# Side-chain swaps in a nanobody against a bacterial DUF952 protein

The target was a DUF952 domain-containing protein from bacteria.

Target sequence: MTSAPDPAPAAPGAEAAEAAEDRPLWHLAEEVHWQEALRAGSYERSTRGASLAEVGFIHASWPEQLPGVAKLLYARAAEPLVVLEIDPRALAQAGVEVREEPGDPDDPASPLFPHLYGPLPVAAVTRTRPAAVQKGWLDLGPWQDVAAC

Starting nanobody sequence: EVQLVESGGGLVQPGGSLRLSCAASGRPVSLLVMAWYRQAPGKGRELVAGILGEILIKYADSVKGRFTISRDNAKNTLYLQMNSLRPEDTAVYYCAATFIAGLGTSFLNPNSFKYWGQGTLVTVSS

Here is the predicted structure of the unmutated complex.
Amino acid sequence: MTSAPDPAPAAPGAEAAEAAEDRPLWHLAEEVHWQEALRAGSYERSTRGASLAEVGFIHASWPEQLPGVAKLLYARAAEPLVVLEIDPRALAQAGVEVREEPGDPDDPASPLFPHLYGPLPVAAVTRTRPAAVQKGWLDLGPWQDVAAC
Amino acid sequence: EVQLVESGGGLVQPGGSLRLSCAASGRPVSLLVMAWYRQAPGKGRELVAGILGEILIKYADSVKGRFTISRDNAKNTLYLQMNSLRPEDTAVYYCAATFIAGLGTSFLNPNSFKYWGQGTLVTVSS
Repeated sequence: MTSAPDPAPAAPGAEAAEAAEDRPLWHLAEEVHWQEALRAGSYERSTRGASLAEVGFIHASWPEQLPGVAKLLYARAAEPLVVLEIDPRALAQAGVEVREEPGDPDDPASPLFPHLYGPLPVAAVTRTRPAAVQKGWLDLGPWQDVAAC
Repeated sequence: EVQLVESGGGLVQPGGSLRLSCAASGRPVSLLVMAWYRQAPGKGRELVAGILGEILIKYADSVKGRFTISRDNAKNTLYLQMNSLRPEDTAVYYCAATFIAGLGTSFLNPNSFKYWGQGTLVTVSS
């Protein structure tokens, strides 16, 4: 039974960690890399298609952070894009460590972003939606269930 | 895999200008985080200017207003336009690059950059 109330659970630290783990994560992917992942069972790209091996982690975001990511990093992307919604519990079951790290490493007060230290299993992606960036604005299509390959 | 080759250094009088170039190969510059660093004799390597994505540009305070970083995606080249040069700008200038990884790379830590050129010497002297 999931806890119904949002107000005032008492366990500091542990409750904050559980709340962070329960939030869905989003990743802005190129459609072609997502299609490759569907065939392979695993998604192994990070920002702008850099590989997990090149970067060391997959950059993800909380849903409210993605418009800023799109504006800064994808404003001129011509490729079709897709948002991957990721279940953090499925990541934990697959042994993929999620670290919350500052967006600007030179500013420790900058907002934290979730980074996945390992390959993203397709099974951890619950749904996707088409995306485009138009004049710095993230434009999202409807949610679609993941079709296993 | 990524290779960087600097050019454009030389001897210039105080108040003069130079433009440095960094030709990249192996990856489009539009998909890299890139920076210029410099190292003066007896000093550590310091950031001069950096560029991430389409709009994030950082400059060291000592060069703001005098230096401009830019890139030409068609030529796969990073530039540093240096105006109003001073004797304290004398250094070996290095081009550096790494992969875009989310919203930021530590520009203050040179170890964040995987690829480096061999450097080009700029001497500012009367």

All structures and outcomes described here were computed predictions, and none was measured in a laboratory.

## CDR3 and the flanking loops

A change was made to the binder: G104→S in CDR3. The predicted outcome for binding was a decline, so the starting design remained the incumbent, the best design so far. Serine kept glycine's backbone hydrogen bond with target G103. Binder L52 gained packing against target L73, while binder K114 lost its hydrogen bond to the backbone of target E54. The local contacts did not explain the decline.

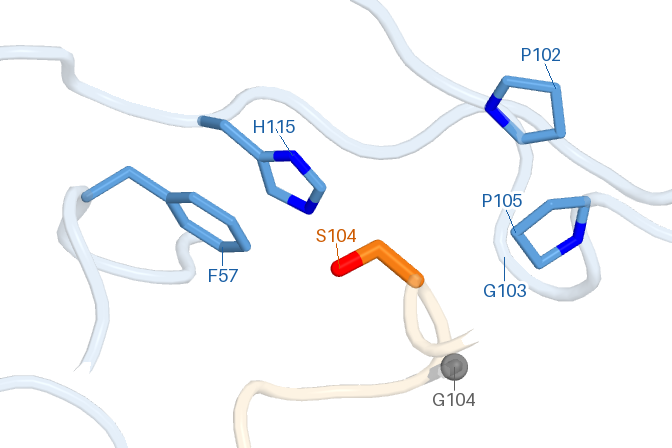
Binder G104→S near target G103, P105 and H115, with the old residue overlaid in gray, the new one in orange and the target in blue. Here and below, any dashes link polar atoms that lie close in one sampled model; the discussion ignores those that don't recur across predictions.

The paired CDR3 swaps G102→T and K114→N greatly reduced predicted target engagement. Binder G102 had hydrogen-bonded through its backbone to target T47, whereas threonine only grazed target F57. Binder N114 found no stable partner, and binder F107 and L108 lost their backbone bonds to target D106. Neither swap could be blamed separately from this step.

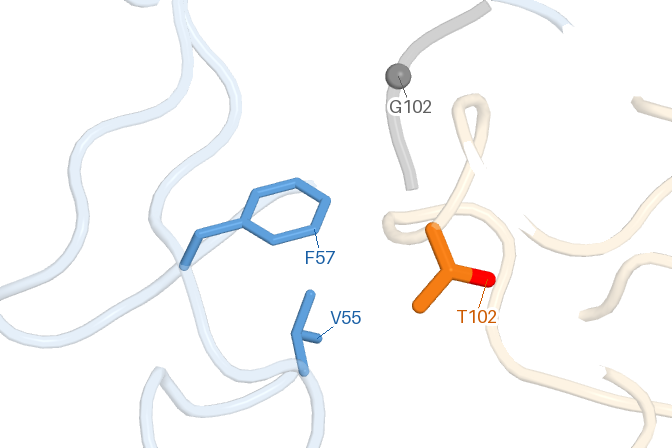
Overlay of binder G102→T beside target V55 and F57.

The binder with T105→M and K114→D in CDR3 was a weaker predicted hit than the incumbent. Position 105 hardly met the target with either side chain. Aspartate gave up lysine's bond to target E54, an acidic residue that may also have repelled it. The backbone bonds from binder G102 to target T47 and from binder F107 to target D106 disappeared too.

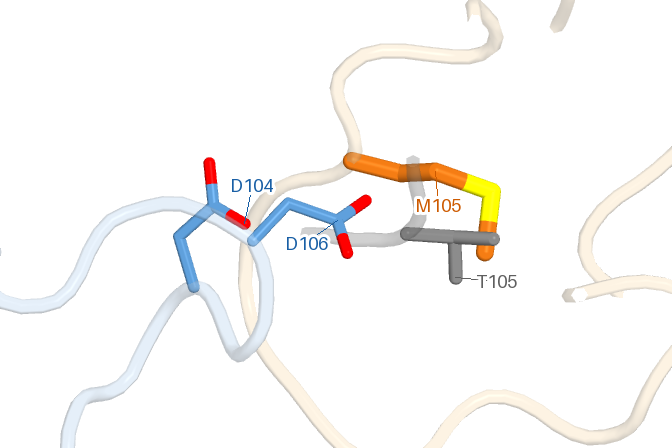
Overlay of binder T105→M near target D104 and D106.

When E54→Y was put into the binder's CDR2, predicted affinity fell. Glutamate had formed a salt bridge with target R76. Tyrosine lay against target L73, A75 and R76 and made a backbone bond with target L72, while binder L108 lost its backbone bond to target D106. The added packing apparently did not repay these losses.

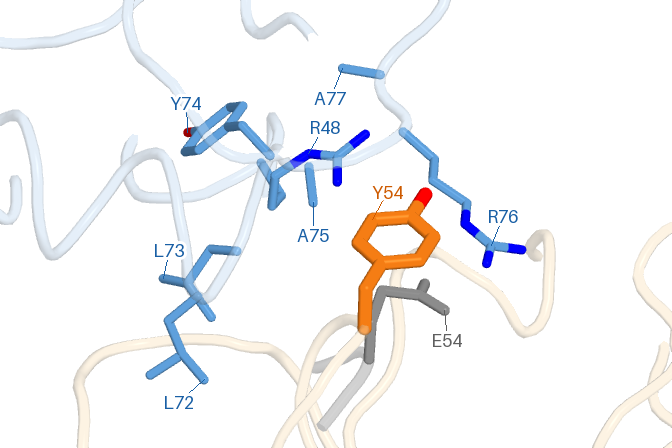
Binder E54→Y among target L72, L73, A75 and R76.

Two changes were made to the binder's CDR3: A101→W and G102→L. The predicted outcome was a steep decline. Alanine had rested against target V55 and F57, and glycine had bonded to target T47. The variant could not be placed reliably, so its contacts were unknown, although crowding by the bulky side chains was a plausible cause.

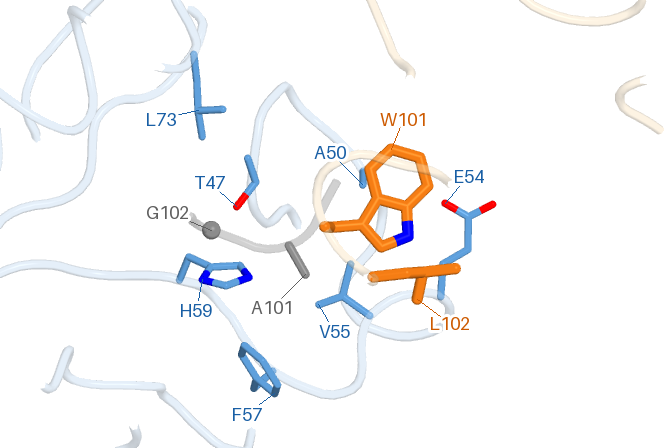
Binder A101→W and G102→L with target T47, V55, F57 and H59.

The combined effect of R27→K in CDR1 and E54→K and I55→Y in CDR2 was a large reduction in predicted engagement. In the incumbent, binder R27 paired with target E54, binder E54 paired with target R76, and binder I55 touched target L72. Again no dependable binding geometry emerged. Placing lysine opposite target R76 may have caused repulsion, but that swap was not isolated.

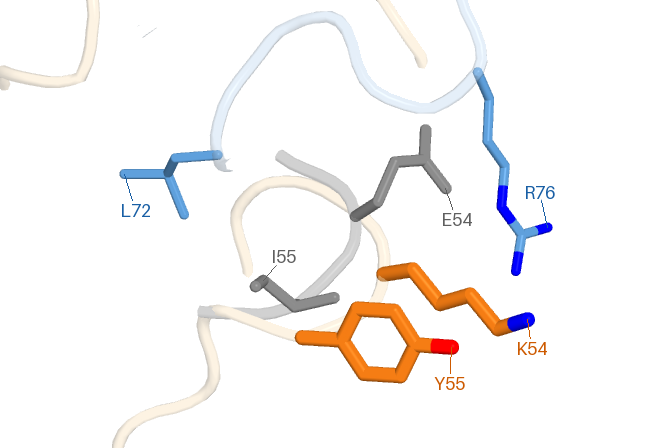
Binder E54→K and I55→Y laid onto the earlier pose, beside target L72 and R76.

## The middle of CDR3 and the target's hydrophobic patch

The binder with G102→S alone was predicted to be a weaker hit than the incumbent. Serine bonded to the backbone of target G103 and touched target P105, but the bond to target T47 was gone, as was that from binder F107 to target D106. Even a small side chain seemed to shift the loop.

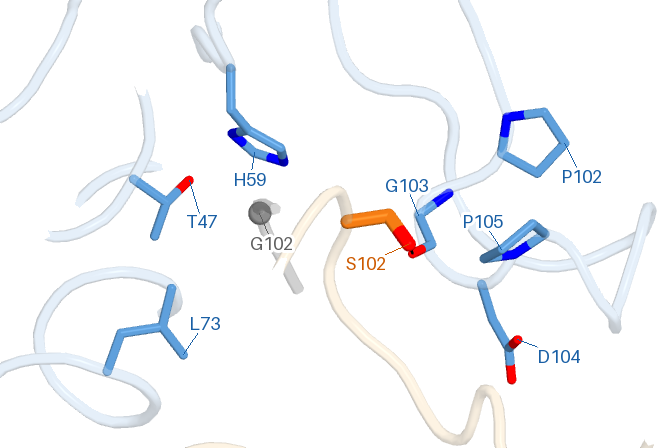
Binder G102→S near target T47, G103 and P105.

When I100→M, L103→F and L108→R were put into the binder, predicted affinity rose, and this variant became the incumbent. Methionine kept isoleucine's contact with target T47 but not with L73. Phenylalanine covered target V69, L72, L73 and F113, as leucine had, and also reached target G103. Arginine retained leucine's contacts with target D106 and added a hydrogen bond to its backbone. An aromatic ring plausibly suited the hydrophobic patch, and a cation the acidic loop, but the credit could not be divided.

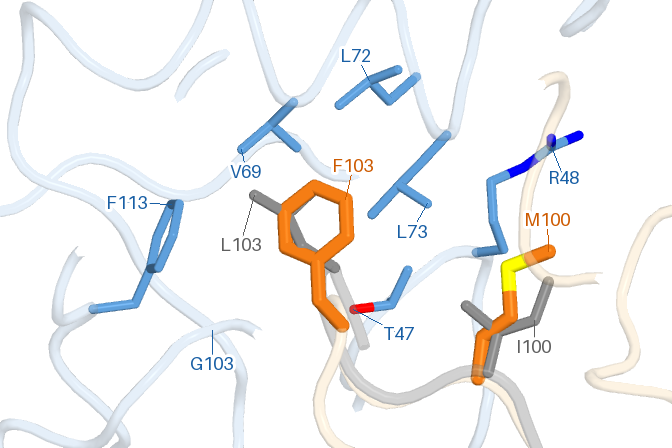
Binder L103→F and I100→M with target T47, V69, L72, L73 and F113.

Three changes were made to the new incumbent: G53→L in CDR2, and F103→I and S106→N in CDR3. Predicted binding declined sharply. Binder L53 leaned on target L73, which glycine had only brushed, but binder I103 no longer packed against target V69, L72 or L73. Asparagine touched target D106 without serine's hydrogen bond, and binder K58 lost its salt bridge to target D104. Withdrawal from the hydrophobic patch probably contributed.

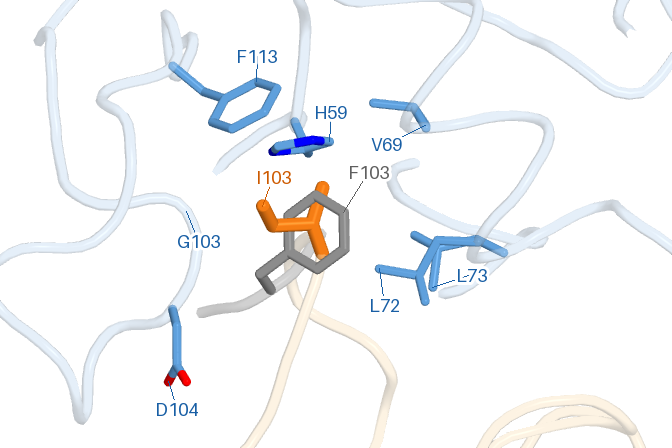
Binder F103→I with target V69, L72, L73, G103 and F113.

Together, F103→L and R108→F left predicted engagement far below the incumbent's. Leucine kept its packing only with target L72 and L73, while phenylalanine at 108 gave up arginine's hold on target D106. Binder K58 also lost its salt bridges to target D104 and D106. Since leucine had covered more of the patch in the starting design, the ring at 108 may have unsettled the loop.

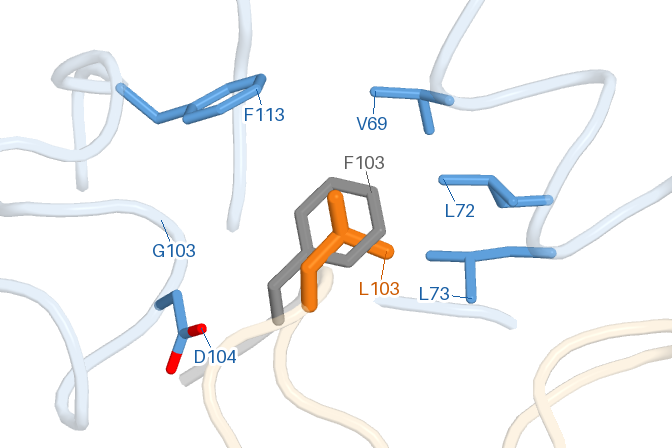
Binder F103→L with target V69, L72, L73 and F113.

The binder with G102→T, this time alone, was a far weaker predicted hit. Threonine packed against target F57 and H59 in place of the backbone bond to target T47, and binder F103 slipped from target L73. Like the other swaps at 102, this suggested that the loop needed glycine's small size or backbone freedom.

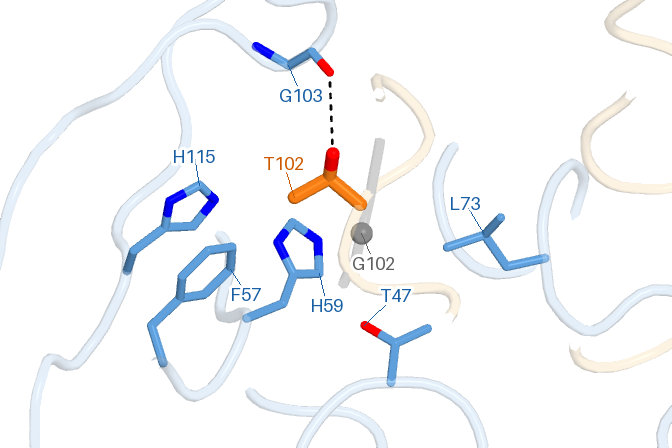
Binder G102→T beside target T47, F57 and H59.

When M100→N was put into the binder, predicted affinity fell steeply. Methionine had sat against target T47, whereas asparagine merely skimmed it and its neighbours. Binder F103 lost target L73, and binder R108 lost its bond to the backbone of target D106. A short, polar side chain seemed a poor fit for a site that had accepted isoleucine and methionine.

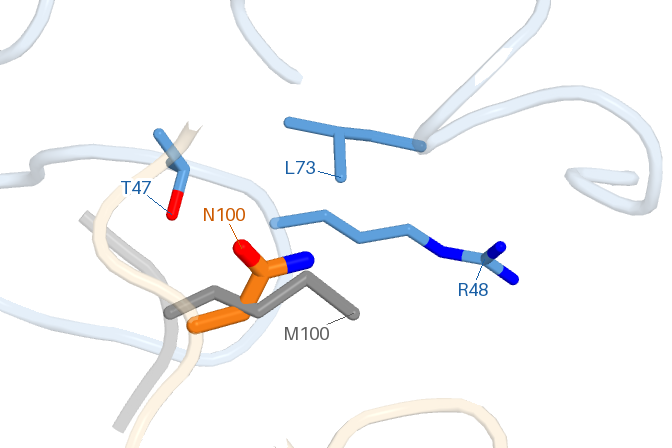
Binder M100→N near target T47, R48 and L73.

## Contacts with the target's loops

A change was made to the binder: G104→S, now alongside M100, F103 and R108. The predicted outcome was an improvement, and the swap was carried forward. In this background glycine had only grazed target G103 and P105. Serine restored the backbone bond with target G103, and binder L56 gained packing against target L72. The same swap may have fared differently in the starting design because glycine already made that bond there.

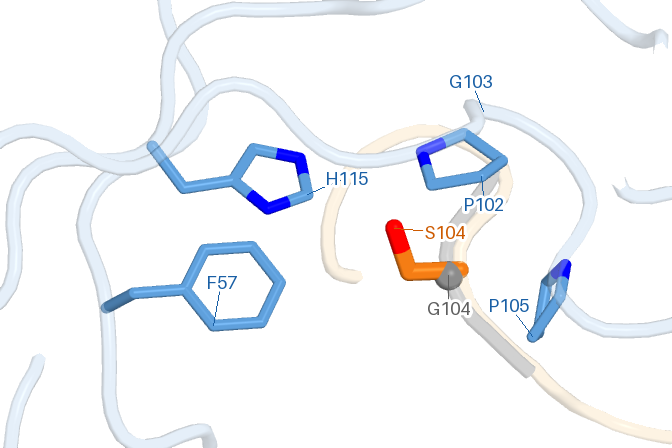
Binder G104→S near target P102, G103, P105 and H115.

The effect of F107→M was to reduce predicted engagement relative to the incumbent, so phenylalanine stayed. Both residues bonded through their backbone to target D106, and binder S104 even gained a hydrogen bond to target H115. The contacts did not account for this result.

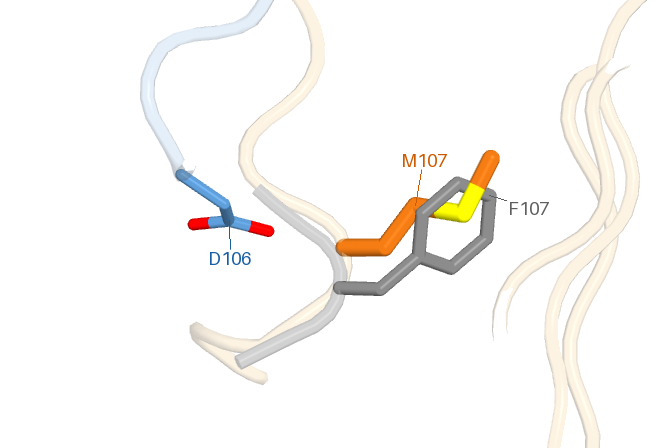
Binder F107→M beside target D106.

The binder with S30→D in CDR1 and A101→G in CDR3 was a stronger predicted hit, and both swaps were kept. Serine had made no lasting contact, while aspartate lightly touched target R48. Glycine traded alanine's packing against target V55 and F57 for glancing contacts with these and with target S46, T47 and H59. Charge attraction or a more relaxed loop might have helped, but such faint contacts did not establish either.

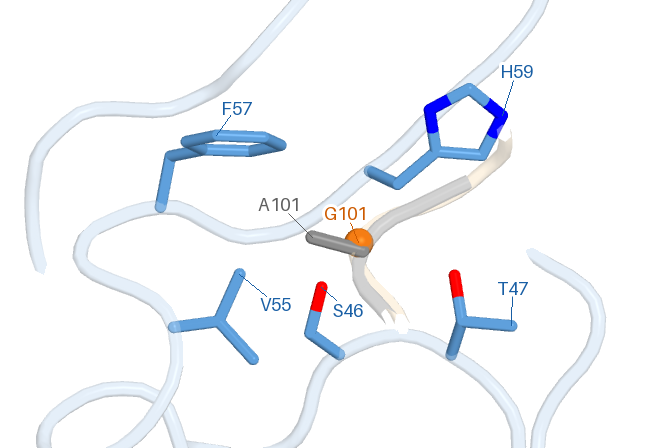
Binder A101→G with target S46, T47, V55, F57 and H59.

## The interface as a whole

The best design carried S30→D, I100→M, A101→G, L103→F, G104→S and L108→R. It was predicted to bind far better than the starting nanobody, and its interface was modelled with confidence.

Final sequence: EVQLVESGGGLVQPGGSLRLSCAASGRPVDLLVMAWYRQAPGKGRELVAGILGEILIKYADSVKGRFTISRDNAKNTLYLQMNSLRPEDTAVYYCAATFMGGFSTSFRNPNSFKYWGQGTLVTVSS

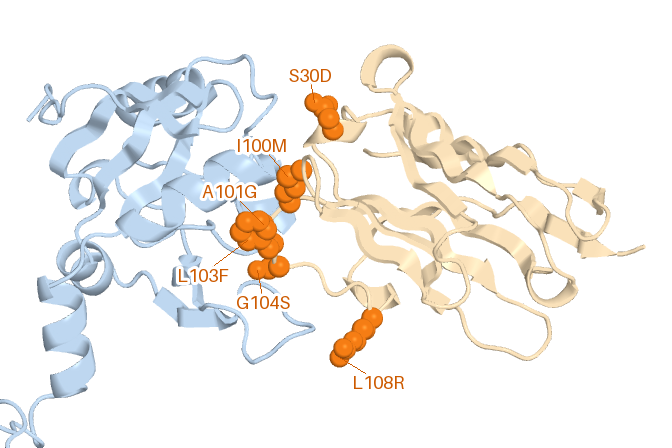
The final complex, with the target in pale blue, the binder in pale orange and the side chains that differ from the start as orange spheres.

The predictions favored an interface carried by CDR3: phenylalanine at 103 on target V69, L72, L73 and F113, a sizeable nonpolar residue at 100 against target T47, and glycine at 102 bonding to that same threonine. Binder S106, F107 and R108 held target D106 through hydrogen bonds. At the edges, binder I55 and L56 covered target L72, binder R27 and K114 engaged target E54, and binder E54 paired with target R76. A small residue suited binder position 101. Serine at 104 helped only in the remodelled loop, and its backbone bond was not among the final contacts.

The predictions disfavored every side chain tried at binder position 102, asparagine at 100, methionine at 107 and loss of the acid at 54. On the weaker evidence of combined swaps, they also argued against bulk at 101, replacing K114, returning to an aliphatic residue at 103, and an aromatic ring at 108 beside the target's acidic loop.